Designing a minibinder against a tail assembly protein

The target is a tail assembly protein, or possibly one domain of it.

Target sequence: MEIRTIKIPEISKKSFQVATSNRNVLRMHEYQLAVLKISDTIEDGDTQEQAQGSYSILKEMLGFIRAVLNLNDEDYDKLLDLDNQRTQEIAEKLVGYMYGLTDEQLENASGEVDPKD

Starting binder, 65 residues: MSESSKRRQLAIAKALLERVKERGDGEKVEEAEEIYREFKRKAENDPNFSQKEFLEKAFKLAELA

A model of the two together, with the target as the first chain:
């Protein structure tokens, strides 16, 4: 089982260890399926349903991060103070780890590598 | 969606495509390559490209792998 390390200095000075365990892979799949289902509701919904969907997606994302990193209440409160872009970046890195990517693969992925494929 | 988010999503989709290629099933590889091309095209050109579209394509690629 591979272990990844993620640094989130806004939350803690220490690094977080991320196990690519079956449990965390299932958490990723549950998160992704929930987002997909909510996104379908947004497409067919009115303004109120769209606002509810955006709130629900954010809640799912925060819950996923908390579960994978095993955040206590203090660290979770610090996570809540981050902006949406930083929150999405953290979630996307965790998803990438569960698919077997390294930080290098996630950070160095650019369109320039693909044009020669 | 931000440029950095698109890059990470493309990296994930590419890794899934490579998993399908490693299995060697020619029909699945052809389908996966088409999915990835459309993913990349939309990520680069469609201003409405969304997390939903990423997830739908990622699930299809993972299913093929």
């Amino acid at each position: 089982m591979e272990i990844r390390t993620i640094k989130i200095p806004e939350i803690s000075k220490k690094s977080f260890q991320v196990a690519t365990s079956n449990r965390n892979v299932l958490r990723m799949h549950e998160y992704q399926l929930a987002v997909l289902k909510i996104s379908d509701t947004i497409e067919d919904g009115d303004t109120q349903e769209q606002a509810q969907g955006s709130y629900s997606i954010l809640k799912e994302m925060l819950g996923f991060i908390r579960a994978v990193l095993n955040l206590n209440d203090e660290d979770y409160d610090k996570l809540l103070d981050l902006d949406n872009q930083r929150t999405q970046e953290i979630a996307e890195k965790l998803v990438g780890y569960m698919y077997g990517l390294t930080d290098e693969q996630l950070e160095n992925a650019s369109g320039e590598v693909d044009p020669k494929d | 969606m931000s440029e950095s988010s698109k890059r990470r999503q493309l990296a994930i989709a590419k890794a899934l495509l490579e998993r399908v290629k490693e299995r060697g099933d020619g029909e699945k590889v052809e389908e996966a390559e088409e999915i990835y091309r459309e993913f990349k095209r939309k990520a680069e050109n469609d201003p409405n490209f969304s997390q939903k579209e990423f997830l739908e394509k990622a699930f299809k690629l993972a299913e093929l792998a």

The site spans two neighbouring surfaces. Binder helix 1 lies against target E89, E92, Y99, L101 and L106, while helix 3 covers target Q32, L33, V35 and L36, beside the acidic D40 and E43. Every structure and binding effect here is computed, not measured.

Each trial mutates the working design, the best binder so far, and is compared with it. Residues belong to the binder unless marked as the target's.

Trial 1. In helix 1, K14 has no stable partner, while R19 rests on target Y99 and hydrogen-bonds to its backbone. Is K14Y+R19L neutral as far as binding goes? Result: No, it is predicted to be very detrimental and is discarded. The binder can no longer be placed reliably. Losing the backbone bond may contribute, but either mutation could be responsible.

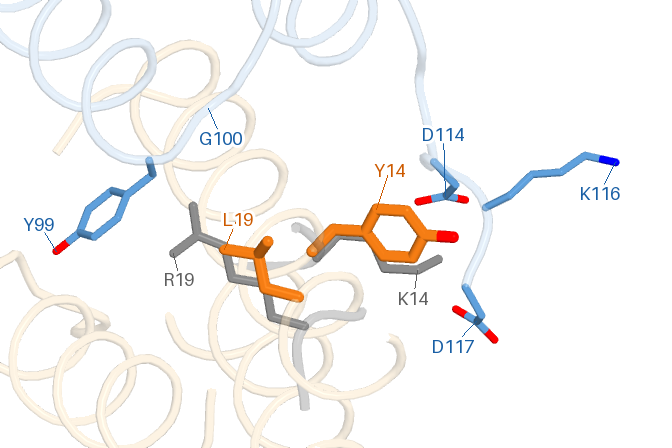
K14Y+R19L near target Y99, G100, D114, K116 and D117, with old side chains gray, new ones orange and target residues blue. Only one of the repeated predictions is pictured each time, with dashes for its possible hydrogen bonds; the description keeps to bonds found in a majority of the models.

Trial 2. R8 forms a salt bridge with target E92 and touches target E89 and L106; A15 meets target L101. What happens to binding in the R8K+A15G variant? Result: It likely drops sharply. K8 touches target E92 without the bridge, G15 hardly reaches target L101, and R7 leaves target S110. Both replacements are shorter, and glycine may also loosen the helix.

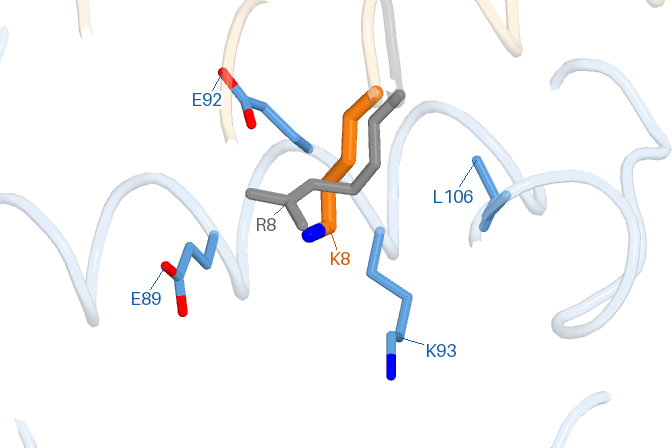
R8K beside target E89, E92, K93 and L106.

Trial 3. A58, in helix 3, makes no lasting contact. How is the thermodynamic favourability of binding affected by A58V? Result: It is predicted to be essentially unaffected, so alanine stays. The larger valine reaches target Y99, but an added contact need not bring a gain.

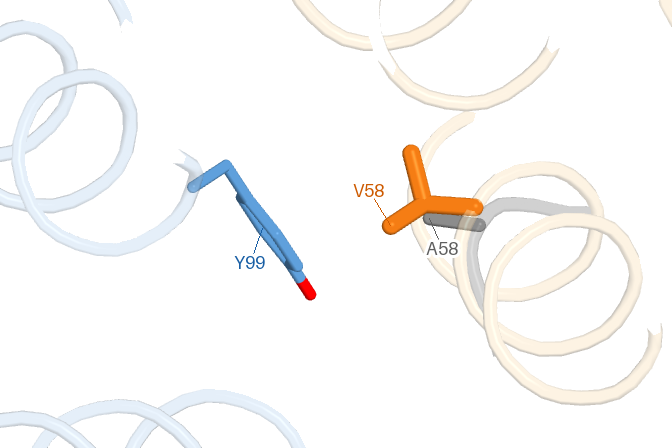
A58V beside target Y99.

Trial 4. K52 lies along target L36 and S39 and forms salt bridges with target D40 and E43; F59 covers target Q32, L33 and L36. Is K52Q+F59H a neutral change? Result: Yes, roughly neutral in the prediction, and it is not kept. Q52 retains only target S39, and H59 only target L36. New contacts from I12, F54 and L55 to target L106, V95 and Y31, respectively, may compensate.

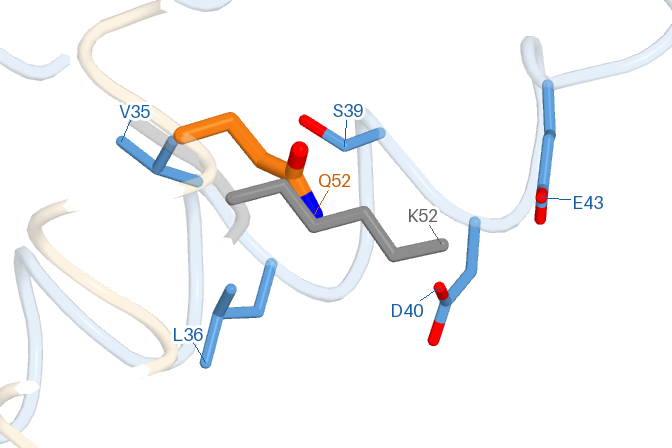
K52Q among target V35, L36, S39, D40 and E43.

Trial 5. L55, in helix 3, sits against target Q32 and V35. What happens to binding with L55I? Result: It likely goes up, and I55 enters the working design. Isoleucine keeps both contacts and adds target L36. Branching closer to the backbone seems to fit this largely hydrophobic patch better, with no added bulk.

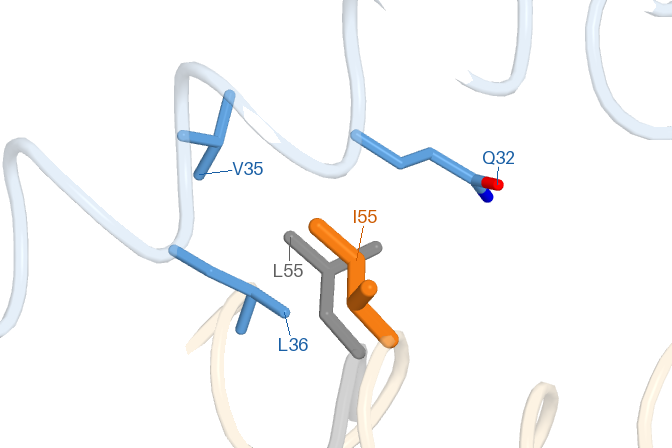
L55I against target Q32, V35 and L36.

Trial 6. E44, in helix 2, has no regular target partner. How does E44R affect the favourability of binding? Result: Little change is predicted, and E44 stays. Arginine finds no partner either, which probably explains why reversing the charge is tolerated.

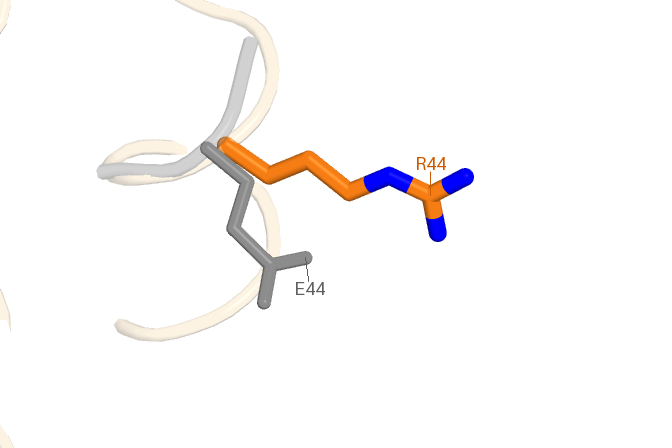
E44R, with no target residue near enough to draw.

Trial 7. R8 pairs with target E92, while F54 in helix 3 grazes target Q32 and V95. Is R8F+F54Y neutral for binding? Result: No, a large loss is predicted. F8 touches target E92, K93 and L106 but cannot form a salt bridge. Y54 gains a hydrogen bond to target E92 as S5 loses its own. Disturbing the partners of this acid may be costly, though neither mutation is tested alone.

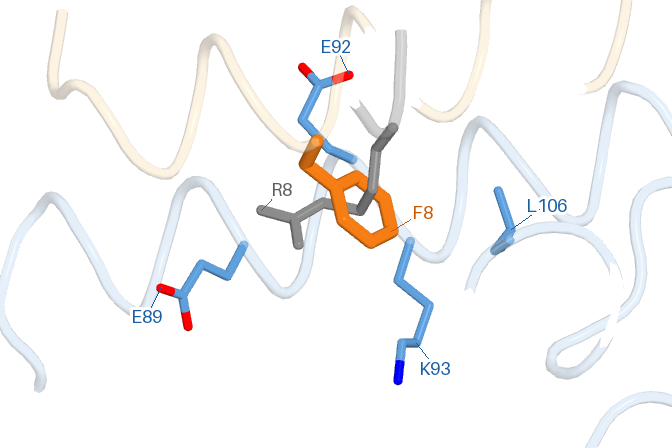
R8F beside target E89, E92, K93 and L106.

Trial 8. L16 in helix 1 contacts target Y99, and E56 in helix 3 contacts target L36. What happens to binding in the L16F+E56Q variant? Result: It likely goes down. F16 still meets target Y99, while Q56 only brushes target L36. The ring may fit less well than leucine, or the reduced packing at 56 may matter.

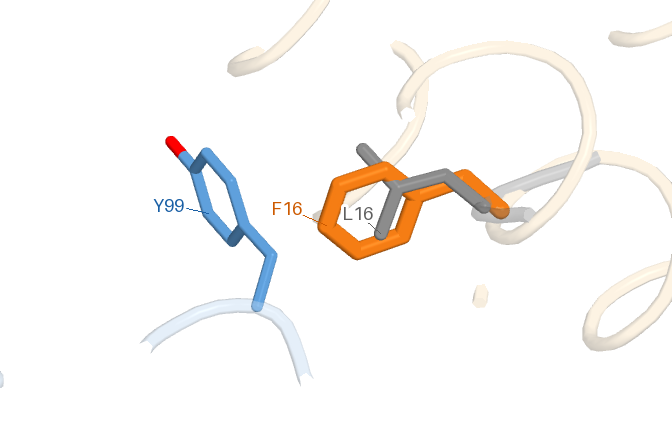
L16F against target Y99.

Trial 9. R7 touches target A109 and S110, and K52 pairs with target D40 and E43. How is the favourability of binding affected by R7L+K52L? Result: It is predicted to fall steeply. L7 keeps both contacts, but L52 holds only target S39, and Q51 and F59 lose some packing. The salt bridges were dispensable in trial 4, so the cost may come from putting leucine beside acids or removing the charge at 7.

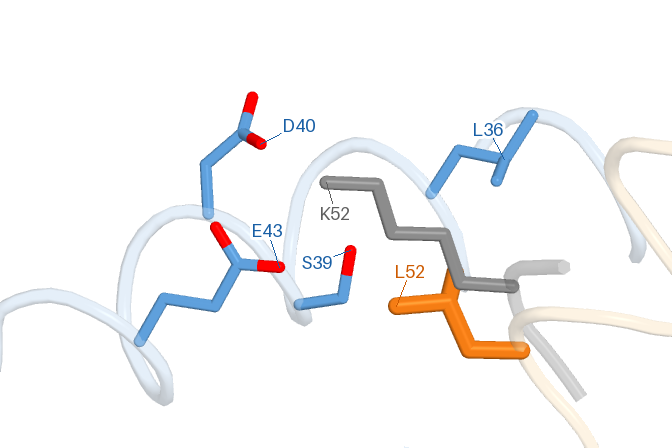
K52L near target L36, S39, D40 and E43.

Trial 10. K14 skims target P115, and R19 bonds to the backbone of target Y99. Is K14W+R19M a neutral change? Result: No, it is expected to be strongly detrimental. No dependable binding arrangement emerges. As in trial 1, two positive residues become hydrophobic together, suggesting that at least one is valuable for its charge or hydrogen bonding.

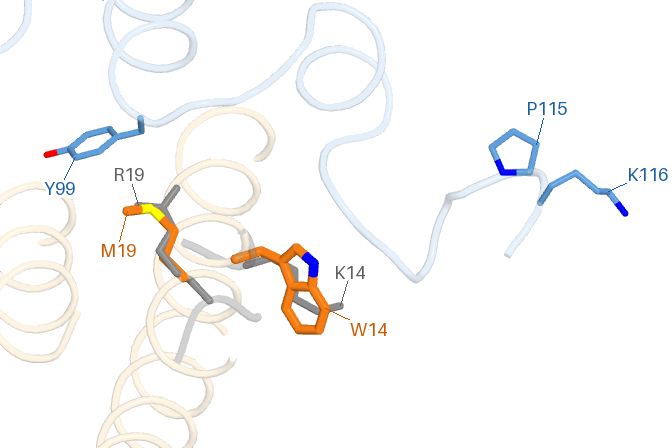
K14W+R19M near target Y99, P115 and K116.

Trial 11. R8 still bridges to target E92, while K21 in helix 1 just reaches target D117. What happens to binding with R8Y+K21R? Result: It likely goes up, and both join the working design. Y8 lies across target E89, E92, K93, L106 and E107, hydrogen-bonding to the last. S2 gains a bond to target E89, and R21 has no stable contact. The hydroxyl, absent from F8 in trial 7, plausibly helps, although the accompanying mutations differ too.

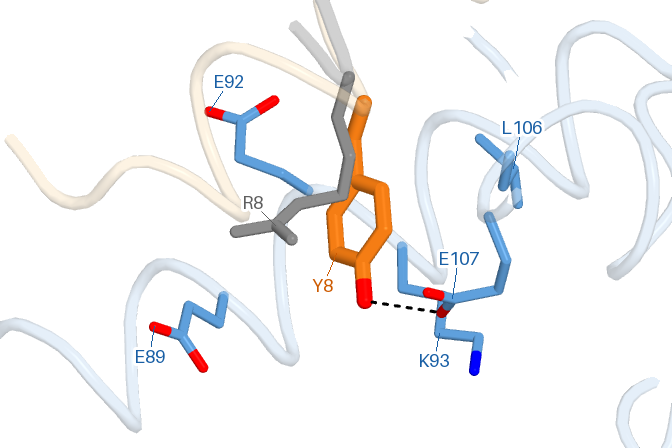
R8Y among target E89, E92, K93, L106 and E107.

Trial 12. L16 rests on target Y99, and E56 now only grazes target L36. How does L16F+E56R affect the thermodynamic favourability of binding? Result: It goes down in the prediction. R56 gains a salt bridge to target D40 and F16 keeps its partner, but Q51 loses a hydrogen bond to target E92. L16F, shared with trial 8, is the likelier culprit.

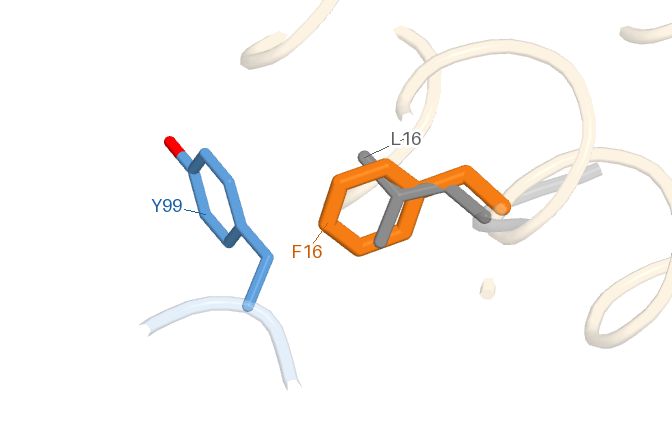
L16F beside target Y99.

Trial 13. K14 now forms a salt bridge with target D114, and L16 contacts target Y99. Is K14G+L16M neutral as far as binding goes? Result: No, it is predicted to be detrimental. M16 keeps its partner, but G14 merely brushes target V113. The lost bridge and glycine's flexibility are plausible causes, though methionine may contribute.

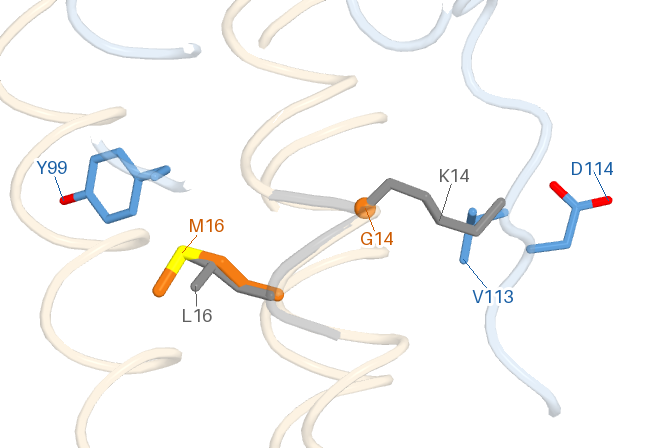
K14G+L16M near target Y99, V113 and D114.

Trial 14. E27, in helix 2, makes no persistent contact. What happens to binding in the E27G variant? Result: It likely stays put, and E27 is retained. Glycine makes no contact either, so this position probably contributes little to the interface.

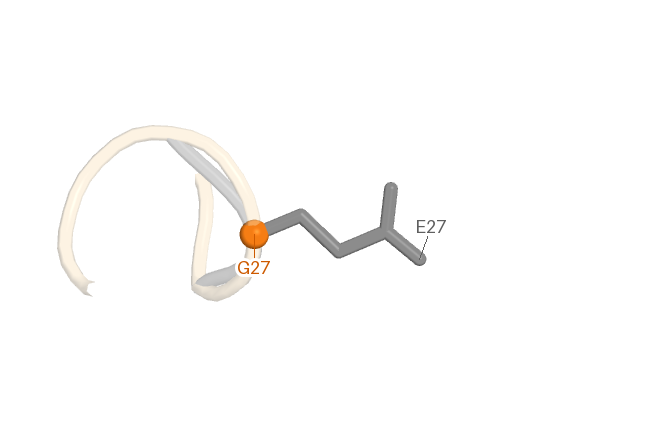
E27G, with no target residue within drawing range.

Trial 15. R19 hydrogen-bonds to the backbone of target Y99, and E56 skims target L36. How is the favourability of binding affected by R19M+E56Q? Result: It is computed to go down. Q56 sits much as glutamate does, whereas M19 cannot donate the bond and scarcely reaches target Y99. That points to position 19, without isolating it.

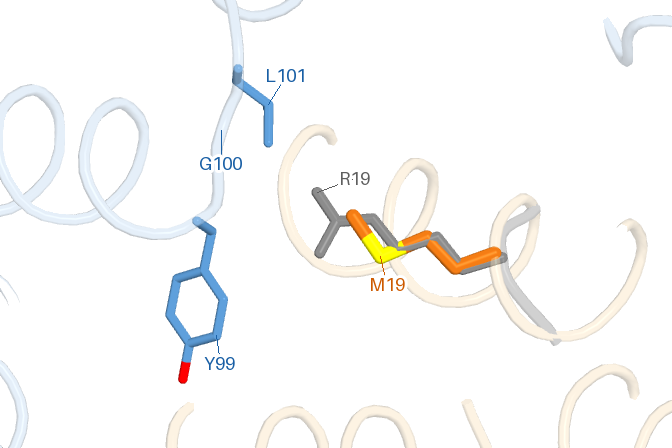
R19M beside target Y99, G100 and L101.

Trial 16. K40 in helix 2 hydrogen-bonds to the backbone of target G111; Q51 in helix 3 bonds to target Y31 and E92 and touches target V35. Is K40L+Q51L neutral? Result: Yes, predicted binding is about the same, and neither is kept. Those bonds vanish, though L51 still meets target V35. A new bond from R7 to the backbone of target E107 may offset the loss.

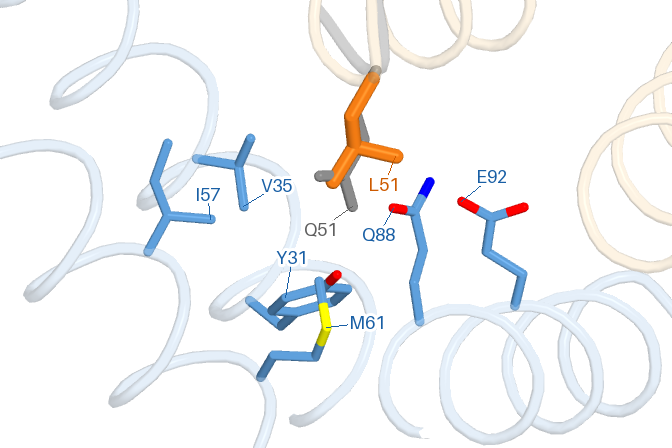
Q51L among target Y31, V35, I57, M61, Q88 and E92.

Trial 17. K40 bonds to target G111, and I55 rests on target Q32, V35 and L36. What happens to binding with K40A+I55R? Result: It likely goes far down. A40 loses contact. R55 hydrogen-bonds to target Q32 and bridges to target E92 but leaves target V35, while Q9 and Q51 lose hydrogen bonds. Since trial 16 tolerates losing K40, a long, charged side chain on the hydrophobic patch is the likelier problem.

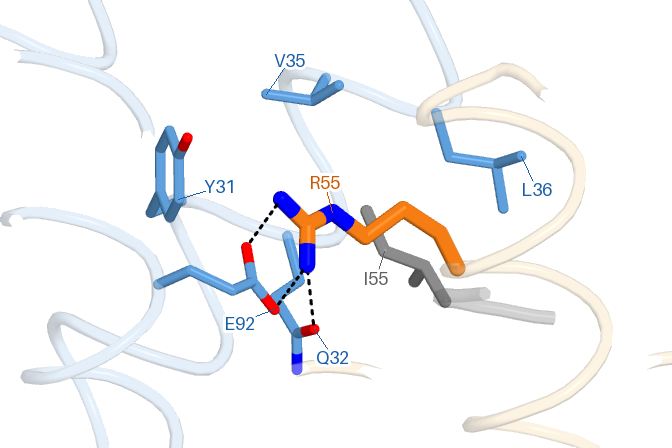
I55R among target Y31, Q32, V35, L36 and E92.

Trial 18. S4, early in helix 1, touches target E89; K57 in helix 3 has no stable partner. How does S4T+K57Y affect the favourability of binding? Result: It is predicted to rise, and both enter the working design. T4 keeps the same partner and Y57 finds none, so their own contacts do not explain the gain. Helix 1 may settle differently, as S5 now bonds to target E92, and R7 and K14 to the backbones of target E107 and E112.

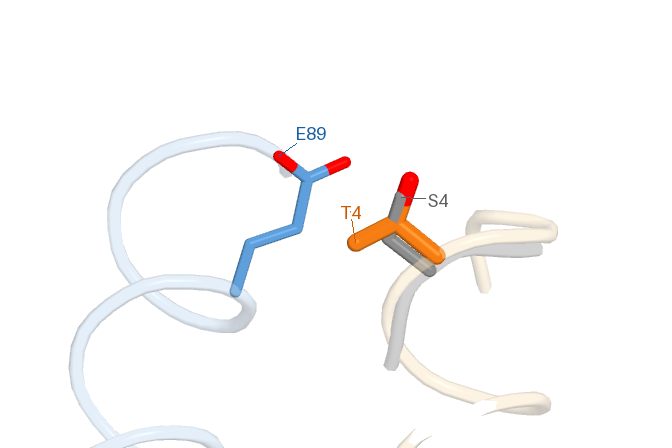
S4T beside target E89.

Trial 19. S5 hydrogen-bonds to target E92, and I55 covers target Q32, V35 and L36. Is S5E+I55W a neutral change? Result: No, it is predicted to be very detrimental. E5 loses the bond and puts a negative charge beside target E92. W55 keeps isoleucine's partners and adds target V95. Charge repulsion, tryptophan's bulk or both could outweigh that extra contact.

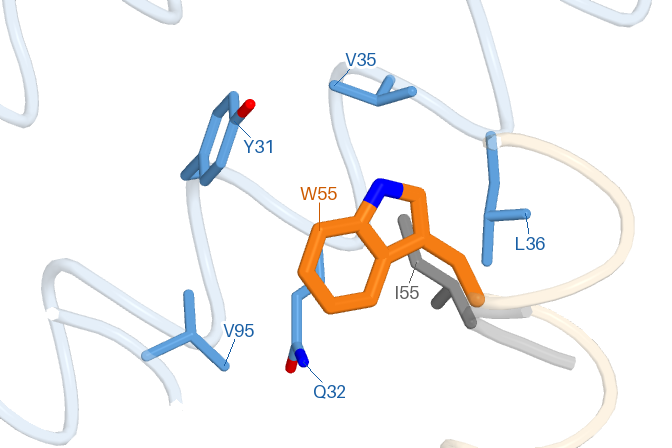
I55W among target Y31, Q32, V35, L36 and V95.

The best design overall comes from trial 18. It carries S4T+R8Y+K21R+L55I+K57Y and is predicted to bind far better than the start, with a confidently modelled interface.

Final sequence: MSETSKRYQLAIAKALLERVRERGDGEKVEEAEEIYREFKRKAENDPNFSQKEFIEYAFKLAELA

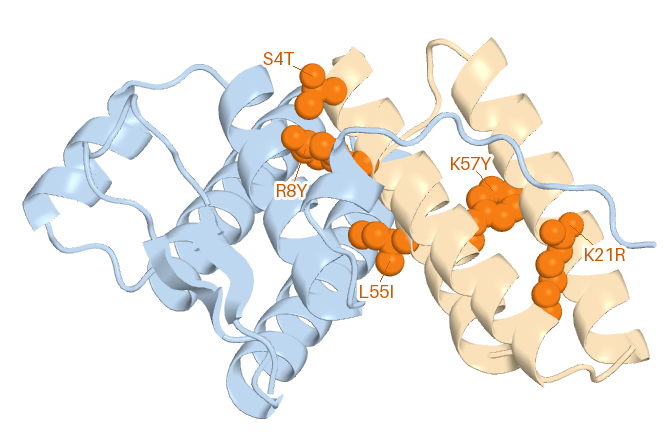
The final complex, with the target pale blue, the binder pale orange and side chains that differ from the start as orange spheres.

On helix 1, the predictions favor tyrosine at 8, reaching target L106 and E107, and uncharged hydrogen-bond donors at 5 and 9 beside target E92. Aliphatic I12, A15 and L16 cover the surface around target Y99 and L101, while K14 and R19 supply long, positive side chains that bond to the target backbone. Most of these preferences are inferred from contacts and paired mutations.

On helix 3, the clearest preference is isoleucine at 55, which shares target Q32 and L36 with F59. Position 52 appears to suit lysine or polar glutamine. The predictions argue against making 14 and 19 hydrophobic together, and suggest avoiding glycine at 14 or 15, phenylalanine at 16, an acid at 5, and bulky or charged residues at 55.